The lipoyl-binding domain of the Rickettsia felis 2-oxoglutarate dehydrogenase complex succinyltransferase presents a mixed surface to a binder. Greasy side chains and prolines from strands and loops lie close to acidic and basic residues, and exposed strand backbone offers polar groups that need hydrogen-bond partners. A binder must cover the nonpolar parts snugly, satisfy the backbone, and put charge only where an opposite charge can answer it. The binder here is a nanobody, a single antibody domain with three variable loops (CDR1 to CDR3) on a conserved framework. Structures and effects alike come from computational prediction, not measurement, and real binding may differ.

Target sequence: SVKIIVPSLGESVTEATIAKWYKKEGDPVKTDELLLEIETEKVTLEVNAPCDGTIGKISKTDGANVAVGEEIGEIN

Starting nanobody sequence: QVQLQESGGGLVQAGGSLRLSCVASGRSLSDDIMVWFRQAPGKERKFVAAIYDQVKFRAESVKGRFTISRDNAKNTVHLQMNSLKPEDTAVYYCHSFDLETEEDYWGKGTQVTVSS

Predicted structure:
Amino acid sequence: SVKIIVPSLGESVTEATIAKWYKKEGDPVKTDELLLEIETEKVTLEVNAPCDGTIGKISKTDGANVAVGEEIGEIN
Amino acid sequence: QVQLQESGGGLVQAGGSLRLSCVASGRSLSDDIMVWFRQAPGKERKFVAAIYDQVKFRAESVKGRFTISRDNAKNTVHLQMNSLKPEDTAVYYCHSFDLETEEDYWGKGTQVTVSS
């Protein structure tokens, strides 16, 4: 499986919020498909699927506070 | 000692394209979170795009225009920048983050200037 890990977002940005998942556990996905958006005070970023697959465990859902390096979901 | 070296910047007219490269020495980047940041004059550094284990992250402001990629065999990360706008003018920095040690490394940056 492939893990979705919150990236480094800047020296002044230590946390972020899951803005919206566009997929649910078990959903099929295709390469480059938009999976979710992550929001900080400075930037909104898109997370795109690396490959065709299926959404696995979603560890952090809409509205959750997340930190750099934290796993938020996976693709099988 | 980890060293990151960016290249590929320059002067380009609006609507044009550039491809940035970041080559690392001292460690393999394959297990790191690799990020491109940019810094316009008088502003703080801002997130542009990231890649970890082939999952790609992209700031909404560059949606449809910029694509991050990586070539693990050459220990290199790229940023393909298309449809460039004057507001993309900045120094672009390569950044790596080691998930195990939580250490980060910065390149020295490469200037991108987009003329109208």

Residues are numbered sequentially along each chain, so nanobody positions may differ from standard antibody numbering. In the starting model, CDR2 of the binder runs beside a target strand: Lys56 and Arg58 form backbone-to-backbone hydrogen bonds with target Asn48 and Glu46, and framework Glu60 does the same with target Thr44. Binder Ile33, Ala50 and Phe57 gather around target Pro7, Tyr52 and Leu99 reach target Ile5, and Phe97 covers target Val68. At the edge, binder Glu44 pairs with target Lys42, while binder Arg58 and Lys63 pair with target Glu46. Each step below changes the current lead, which is replaced only when a variant is predicted to be better.

Step 1: L99P

Leu99 lies in CDR3 of the binder, where its nonpolar side chain rests against target Ile5 and Gly69. The mutation puts proline there. When L99P is modeled, the complex with the target is predicted to be destabilized, and the starting design remains the current lead. Pro99 keeps no steady contact with the target. The likely reason is size: proline's compact ring offers less nonpolar surface than leucine's side chain.

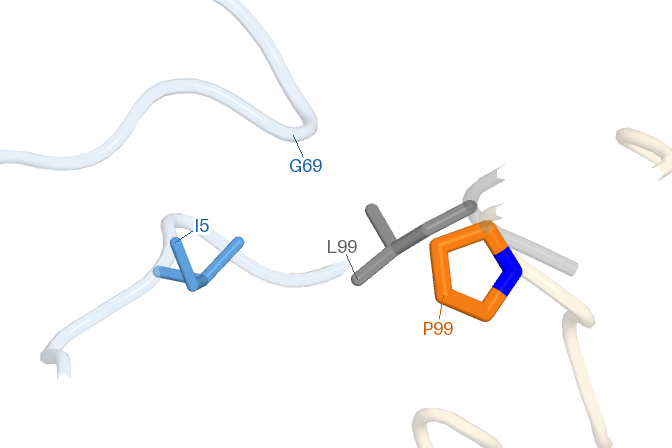
L99P in close-up, with the old side chain in gray, the new one in orange and target residues Ile5 and Gly69 in blue. In every panel, a dashed line is a polar contact in that particular model; the text counts only contacts that most of the models share.

Step 2: I33V/A50W/K56N

Three positions change together. Ile33 in CDR1 and Ala50 at the start of CDR2 both touch target Pro7, and Lys56 in CDR2 forms a backbone hydrogen bond with target Asn48. Valine trims the first, tryptophan greatly enlarges the second, and asparagine removes the charge of the third. Once I33V/A50W/K56N is introduced, the binder becomes a far weaker binder in the prediction, so the current lead stands. The model finds no reliable placement for the variant, so its new contacts cannot be interpreted. The bulk of Trp50 may be hard to accommodate, but the three mutations are not separated here.

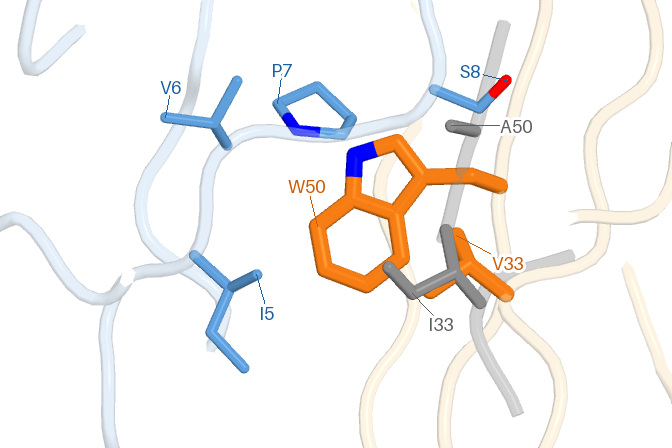
I33V and A50W in close-up, with target residues Ile5, Val6, Pro7 and Ser8.

Step 3: L99V

CDR3 position 99 changes again, this time from leucine to valine, which stays nonpolar but is shorter. The leucine touches target Ile5 and Gly69. So, the L99V variant versus the current lead: the variant is predicted to bind more weakly, and it is not carried forward. Val99 keeps only a marginal contact with target Gly69 and loses Ile5. Binder Arg45 gains a salt bridge with target Glu11, yet the overall prediction is still worse. The shorter side chain probably gives up useful nonpolar contact.

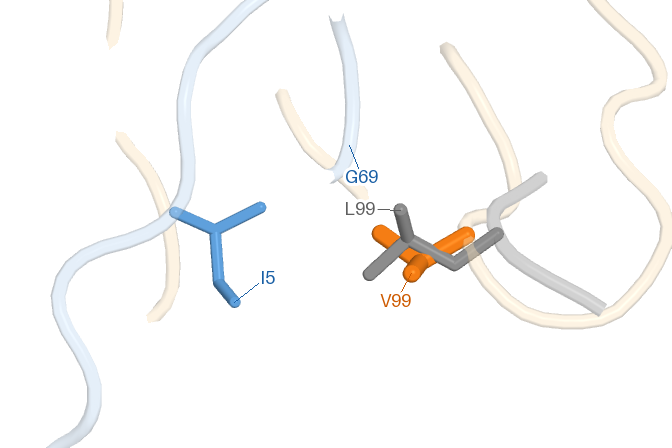
L99V in close-up, with target residues Ile5 and Gly69.

Step 4: I33W

Ile33 in CDR1 touches target Pro7. Tryptophan replaces it with a much larger aromatic side chain. When I33W is modeled, the complex with the target is expected to be destabilized, and the current lead is unchanged. Trp33 covers more of the target, reaching Ile5, Val6 and Pro7. In exchange, binder Phe97 loses target Val68 and binder Leu99 loses target Ile5. The large ring system appears to gain local contact at the expense of CDR3.

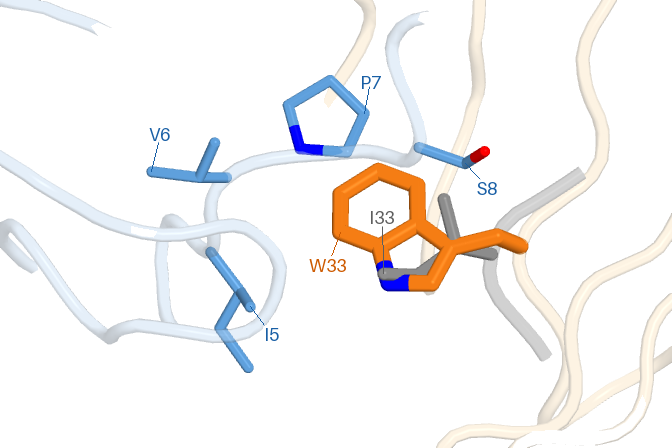
I33W in close-up, with target residues Ile5, Val6, Pro7 and Ser8.

Step 5: Y52D/V55F/L99D

Tyr52 in CDR2 lies against target Ile5, Val55 in the same loop against target Pro50, and Leu99 in CDR3 against target Ile5 and Gly69. Positions 52 and 99 become aspartate, and position 55 becomes phenylalanine. Once Y52D/V55F/L99D is introduced, the binder becomes a much weaker binder by prediction, and the lead does not change. Phe55 spreads over target Val2, Lys3, Ile4, Pro50 and Ile75, and binder Gln54 gains Val2. Neither aspartate holds a steady contact, and binder Ile33, Glu44 and Phe47 lose packing elsewhere. Two charged side chains are probably poor replacements beside nonpolar Ile5, although the share of each mutation is unknown.

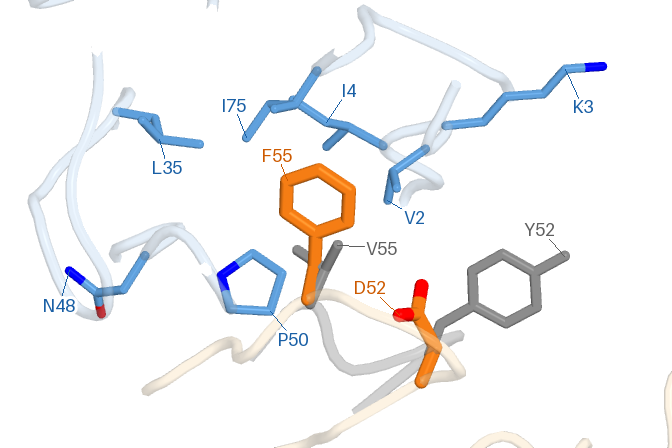
Y52D and V55F in close-up, with target residues Val2, Lys3, Ile4, Leu35, Asn48, Pro50 and Ile75.

Step 6: F57Y

Phe57 in CDR2 sits among target Ile4, Pro7 and Val47. Tyrosine keeps the aromatic ring and adds a hydroxyl group. So, the F57Y variant versus the current lead: the variant is predicted to bind tighter, and it becomes the new lead. The Tyr57 side chain forms a hydrogen bond to the backbone of target Ile5 while its ring touches Ile5, Pro7 and Val47. Binder Ile33 also gains Ile5, though Ala50 loses Pro7 and Leu99 loses Gly69. The added polar group, meeting exposed backbone without loss of aromaticity, is the likely source of the gain.

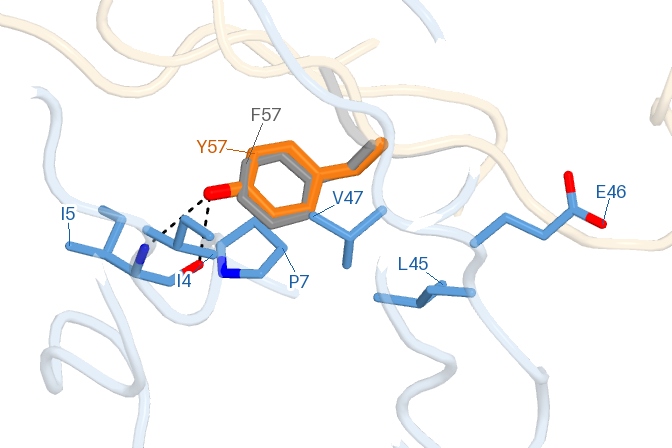
F57Y in close-up, with target residues Ile4, Ile5, Pro7, Leu45, Glu46 and Val47.

Step 7: R58Y

Arg58, next to the new tyrosine in CDR2, has two links to target Glu46: a backbone hydrogen bond and a side-chain salt bridge. Tyrosine gives up the positive charge. When R58Y is modeled, the complex with the target is predicted to be essentially unaffected, and the F57Y design stays the lead. Tyr58 retains the backbone hydrogen bond and rests against target Asn48, while binder Glu60 loses its packing on target Thr44. The aromatic contact may offset the lost charge pairing.

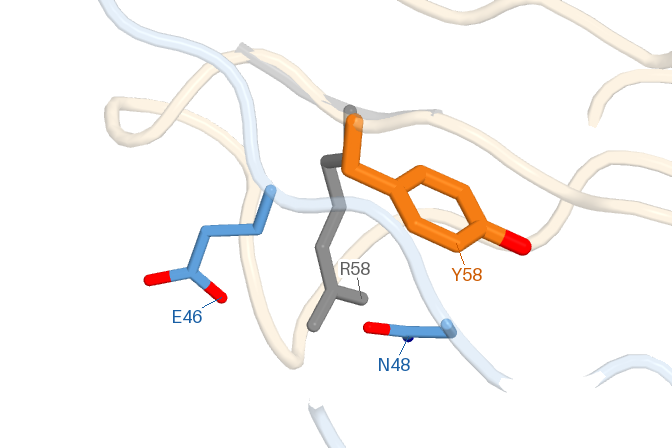
R58Y in close-up, with target residues Glu46 and Asn48.

Step 8: Q54N

Gln54, in CDR2, makes only glancing contact with target Pro50. Asparagine has the same amide group on a shorter side chain. Once Q54N is introduced, the binder becomes a tighter binder by prediction, and the design with both F57Y and Q54N is the new lead. Asn54 now rests firmly against Pro50, and neighboring binder Asp53 gains contact with target Val2. The shorter side chain may simply fit this spot better.

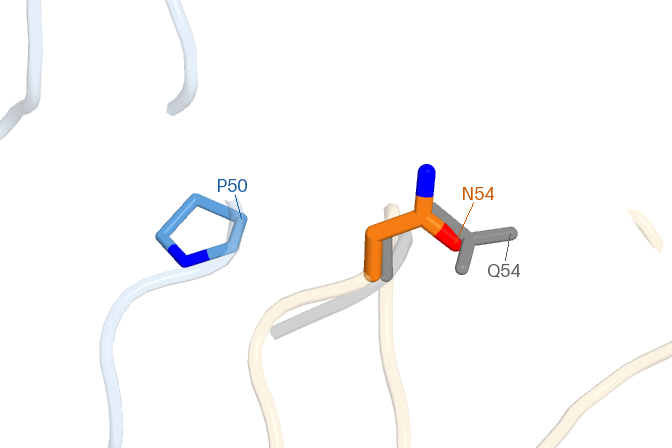
Q54N in close-up, with target residue Pro50.

Step 9: Y57D

In the current lead, the Tyr57 side chain hydrogen-bonds to the backbone of target Ile5 and its ring contacts Ile5, Pro7, Leu45 and Val47. Aspartate removes the ring and brings a negative charge. So, the Y57D variant versus the current lead: the variant is predicted to bind far more weakly, and the lead is retained. No trustworthy placement emerges, so the fate of individual contacts is unclear. A small charged group is probably a poor match for these nonpolar neighbors.

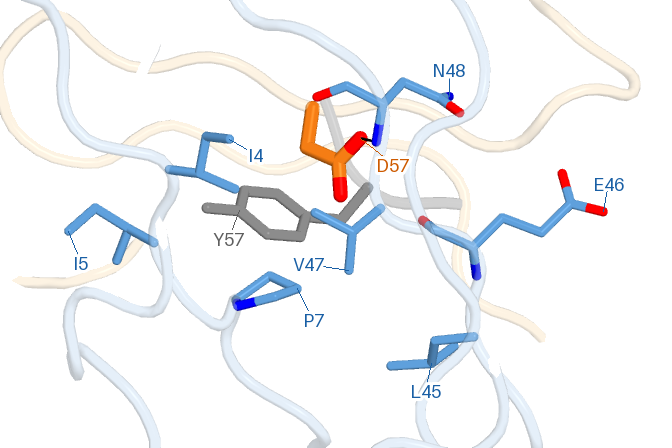
Y57D in close-up, with target residues Ile4, Ile5, Pro7, Leu45, Glu46, Val47 and Asn48.

Step 10: Y52F/K56R/Y57V

Three CDR2 residues change. Tyr52 touches target Ile5; Lys56 pairs with target Asp32 and forms a backbone hydrogen bond with target Asn48; Tyr57 has the contacts described in the previous step. Phenylalanine removes a hydroxyl at 52, arginine preserves the charge at 56, and valine removes both ring and hydroxyl at 57. When Y52F/K56R/Y57V is modeled, the complex with the target is predicted to be strongly destabilized, leaving the lead in place. The variant again lacks a dependable pose. Loss of the aromatic, polar side chain at 57 is a plausible contributor, but the combination does not isolate it.

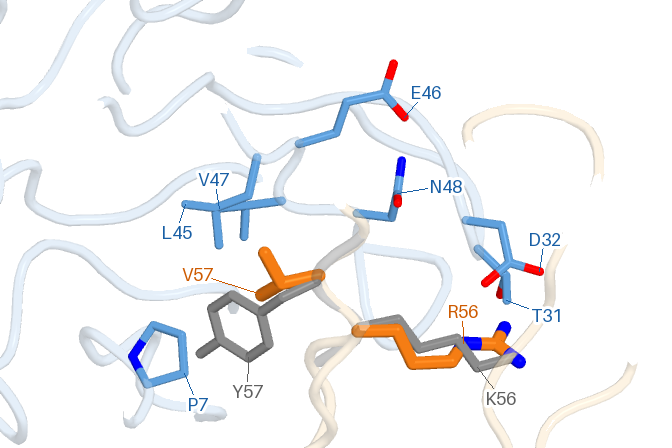
K56R and Y57V, laid onto the earlier design's pose, with target residues Pro7, Thr31, Asp32, Leu45, Glu46, Val47 and Asn48.

Step 11: I33Y/V35L/H95S

Ile33 in CDR1 contacts target Ile5 and Pro7, while Val35 in CDR1 and His95 in CDR3 only brush target Ser8. They become tyrosine, leucine and serine. Once I33Y/V35L/H95S is introduced, the binder becomes a far weaker binder in the prediction, and the lead is kept. Tyr33 still meets Pro7 but not Ile5, Leu35 has the same slight contact as before, and Ser95 has none that lasts. Binder Phe97 gains Ser8, while Asp53 loses Val2 and Leu99 loses Ile5. The lost nonpolar contacts around Ile5 may contribute, but no single mutation can be held responsible.

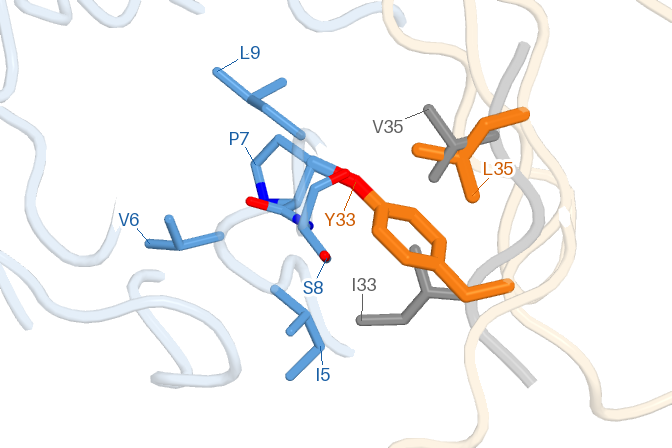
I33Y and V35L in close-up, with target residues Ile5, Val6, Pro7, Ser8 and Leu9.

Step 12: Y57W

Tyr57 in CDR2 combines a side-chain hydrogen bond to the backbone of target Ile5 with ring contacts to Ile5, Pro7, Leu45 and Val47. Tryptophan is also aromatic, but larger and without the hydroxyl. So, the Y57W variant versus the current lead: the variant is predicted to bind much more weakly, and it is set aside. Trp57 touches more of the target, adding Val6, Ile38 and Ile72, but the hydrogen bond to Ile5 is gone. Binder Ile33 loses Ile5 and Asn54 loses Pro50, though Phe37 gains Ser8. Extra bulk seems not to compensate for the missing polar contact and the disturbed neighbors.

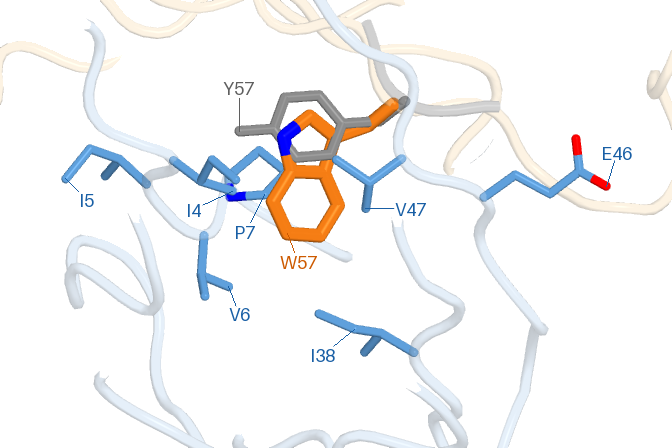
Y57W in close-up, with target residues Ile4, Ile5, Val6, Pro7, Ile38, Glu46 and Val47.

Step 13: A50M

Ala50, at the start of CDR2, has a slight contact with target Pro7. Methionine is nonpolar too, but considerably longer. When A50M is modeled, the complex with the target is expected to be greatly destabilized, and the lead is unchanged. Met50 contacts target Ile5 and Pro7, but the whole binder shifts. Binder Ile33 loses both of those residues and Phe37 loses Gly10, while Tyr57 gains Pro50 and Arg58 and Lys63 turn toward Asp32. The longer side chain probably needs space that this close-fitting region does not have.

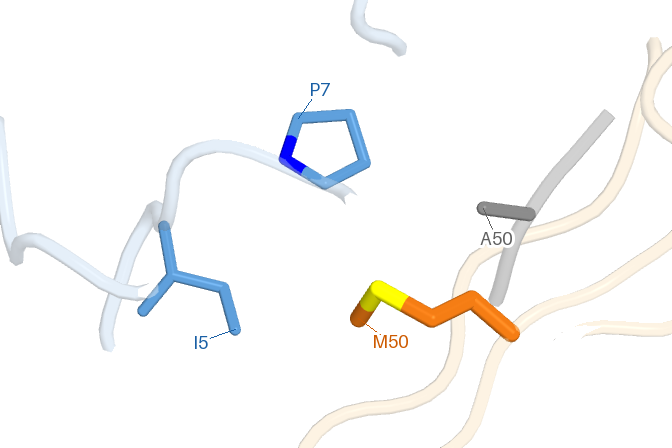
A50M in close-up, with target residues Ile5 and Pro7.

Step 14: N54K

Asn54 in CDR2 rests on target Pro50. Lysine is longer and positively charged. Once N54K is introduced, the binder becomes a weaker binder by prediction, and asparagine stays in the lead. Lys54 still touches Pro50, but binder Asp53 loses Val2 and binder Lys56 loses its salt bridge with target Asp32. A second positive charge near Lys56 may disturb that pairing.

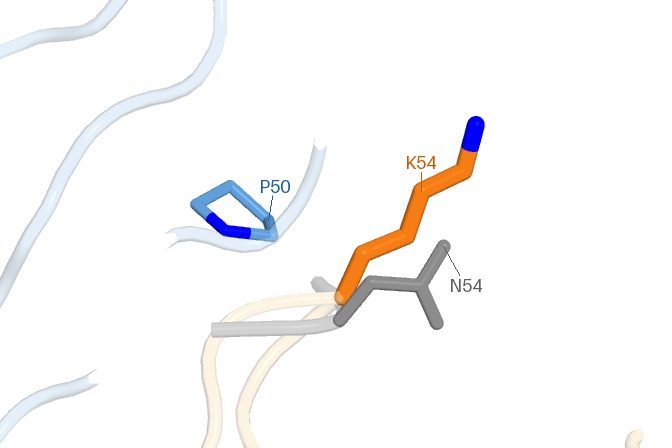
N54K in close-up, with target residue Pro50.

Step 15: V55H

Val55 in CDR2 makes a compact nonpolar contact with target Pro50. Histidine is larger and polar. So, the V55H variant versus the current lead: the variant is predicted to bind far more weakly, and the lead stands. His55 nevertheless reaches target Val2, Lys3, Ile4 and Pro50, and its side chain hydrogen-bonds to the backbone of Lys3. Binder Asp53 loses Val2 and Glu60 loses its packing on Thr44. These modest losses do not clearly explain so large a drop.

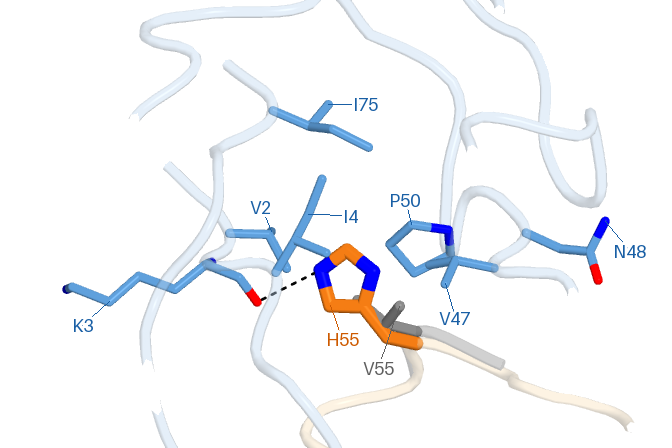
V55H in close-up, with target residues Val2, Lys3, Ile4, Val47, Asn48, Pro50 and Ile75.

Step 16: F97L

Phe97 in CDR3 covers target Val68. Leucine remains nonpolar but lacks the aromatic ring. When F97L is modeled, the complex with the target is predicted to be about as stable as before, and the current lead is kept. Leu97 has only light contact with target Ser8 and Val68. Binder Phe37 gains Ser8, while Leu99 loses Ile5. A nonpolar side chain may be enough here, with no strong need for a ring.

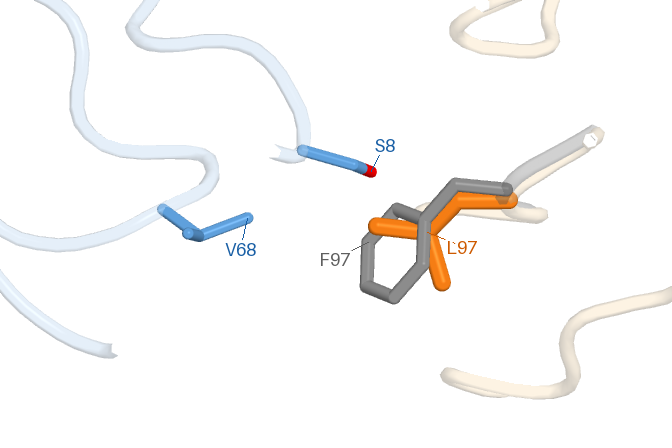
F97L in close-up, with target residues Ser8 and Val68.

Step 17: Y52H/R58Y/E102R

Tyr52 in CDR2 contacts target Ile5, Arg58 holds target Glu46 through a backbone hydrogen bond and a salt bridge, and Glu102 in CDR3 has no steady partner. They become histidine, tyrosine and arginine, the last a reversal of charge. Once Y52H/R58Y/E102R is introduced, the binder becomes a tighter binder in the prediction, and this triple variant is the new lead. His52 keeps Ile5, Tyr58 keeps the backbone hydrogen bond, and the Arg102 side chain gains a hydrogen bond to the backbone of target Val68. Binder Ile33 and Leu99 both lose Ile5. The new polar contact at 102 may help, but neither it nor Y52H is tested alone; R58Y alone was predicted to be neutral in an earlier lead.

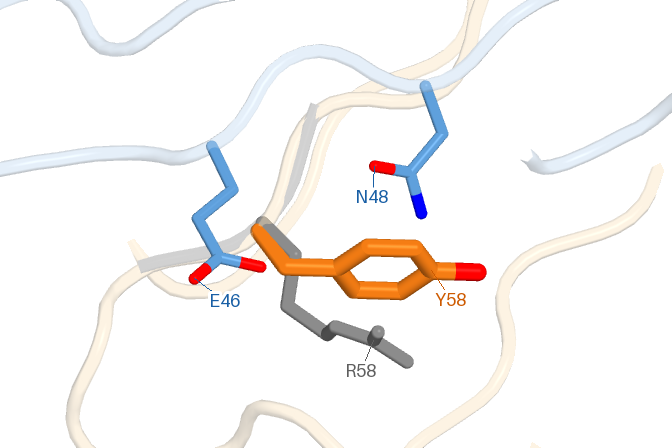
R58Y, one of the three mutations in this step, in close-up with target residues Glu46 and Asn48.

Step 18: Y58F

Tyr58 in CDR2 now forms a backbone hydrogen bond with target Glu46. Phenylalanine differs only by lacking the hydroxyl. So, the Y58F variant versus the current lead: the two are predicted to bind about equally, and tyrosine is retained. Phe58 keeps the backbone hydrogen bond, while binder Glu60 loses its packing on Thr44. The side-chain hydroxyl appears to matter little here.

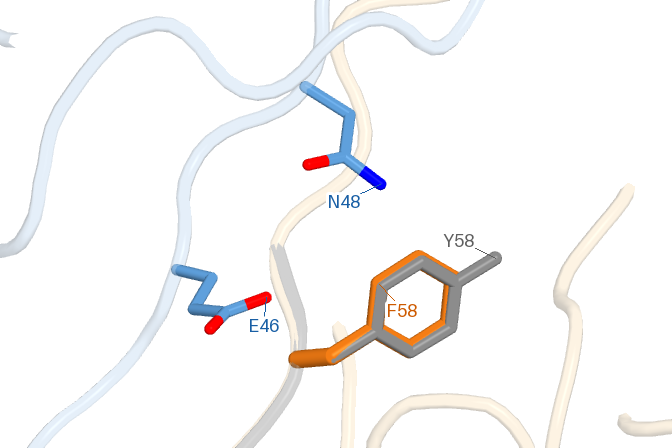
Y58F in close-up, with target residues Glu46 and Asn48.

Step 19: K56G

Lys56 in CDR2 forms a salt bridge with target Asp32 and a backbone hydrogen bond with target Asn48. Glycine removes the entire side chain. When K56G is modeled, the complex with the target is predicted to be strongly destabilized, and the current lead remains. Gly56 keeps the backbone hydrogen bond but not the salt bridge. Binder Ile33 and Leu99 gain Ile5 and Ala50 gains Pro7, whereas Asn54 loses Pro50. Loss of the positive charge facing Asp32 is the most direct explanation.

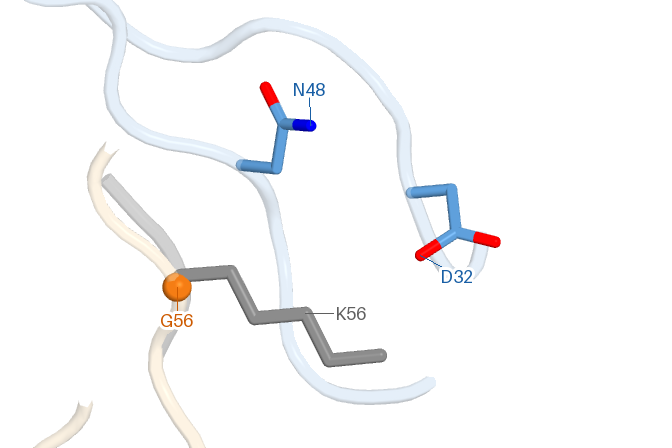
K56G in close-up, with target residues Asp32 and Asn48.

The overall best design is the lead from step 17, which carries Y52H, Q54N, F57Y, R58Y and E102R. It is predicted to be far better than the starting nanobody, with a confidently modeled interface.

Final nanobody sequence: QVQLQESGGGLVQAGGSLRLSCVASGRSLSDDIMVWFRQAPGKERKFVAAIHDNVKYYAESVKGRFTISRDNAKNTVHLQMNSLKPEDTAVYYCHSFDLETREDYWGKGTQVTVSS

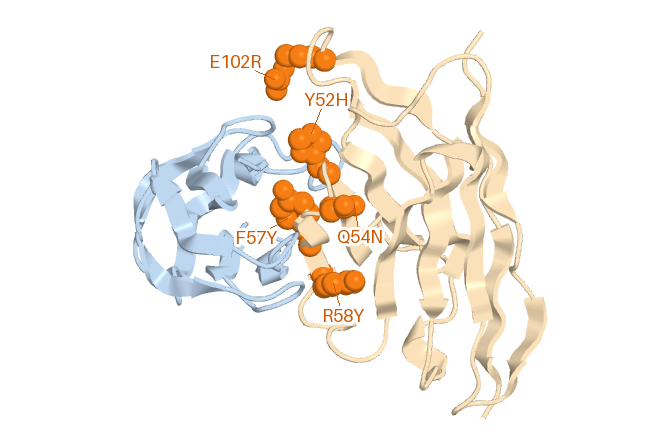
The whole final complex, with the target in pale blue, the binder in pale orange, and the side chains that differ from the start as orange spheres.

What this target wants from a binder

The predictions favor a CDR2 that lies along the target strand and combines backbone pairing with well-sized side chains. Position 57 is the clearest case. It favors tyrosine, whose ring meets Ile5, Pro7, Leu45 and Val47 while its hydroxyl satisfies the Ile5 backbone. Phenylalanine is predicted to be weaker, and tryptophan and aspartate far weaker. Position 56 favors lysine opposite Asp32; glycine keeps the backbone bond yet fares far worse, while arginine and asparagine appear only in combinations.

Near Pro7 and Ile5, the predictions favor isoleucine at 33 and small alanine at 50. Tryptophan at 33 and methionine at 50 add contact but lose overall. Position 99 favors leucine over valine or proline. Near Pro50, asparagine at 54 is preferred to glutamine or lysine, and compact valine at 55 to histidine.

Other positions are more tolerant. Arginine, tyrosine and phenylalanine at 58 look nearly interchangeable, as do phenylalanine and leucine at 97. Histidine at 52 and arginine at 102 belong to a favorable combination, so their separate value remains open.

The predictions advise against acidic side chains in the nonpolar center, a caution tested singly only at 57, and against bulk added merely to touch more of the target. Several larger side chains gain contacts of their own while their neighbors lose others. A good fit across the whole interface counts for more than the reach of any one residue.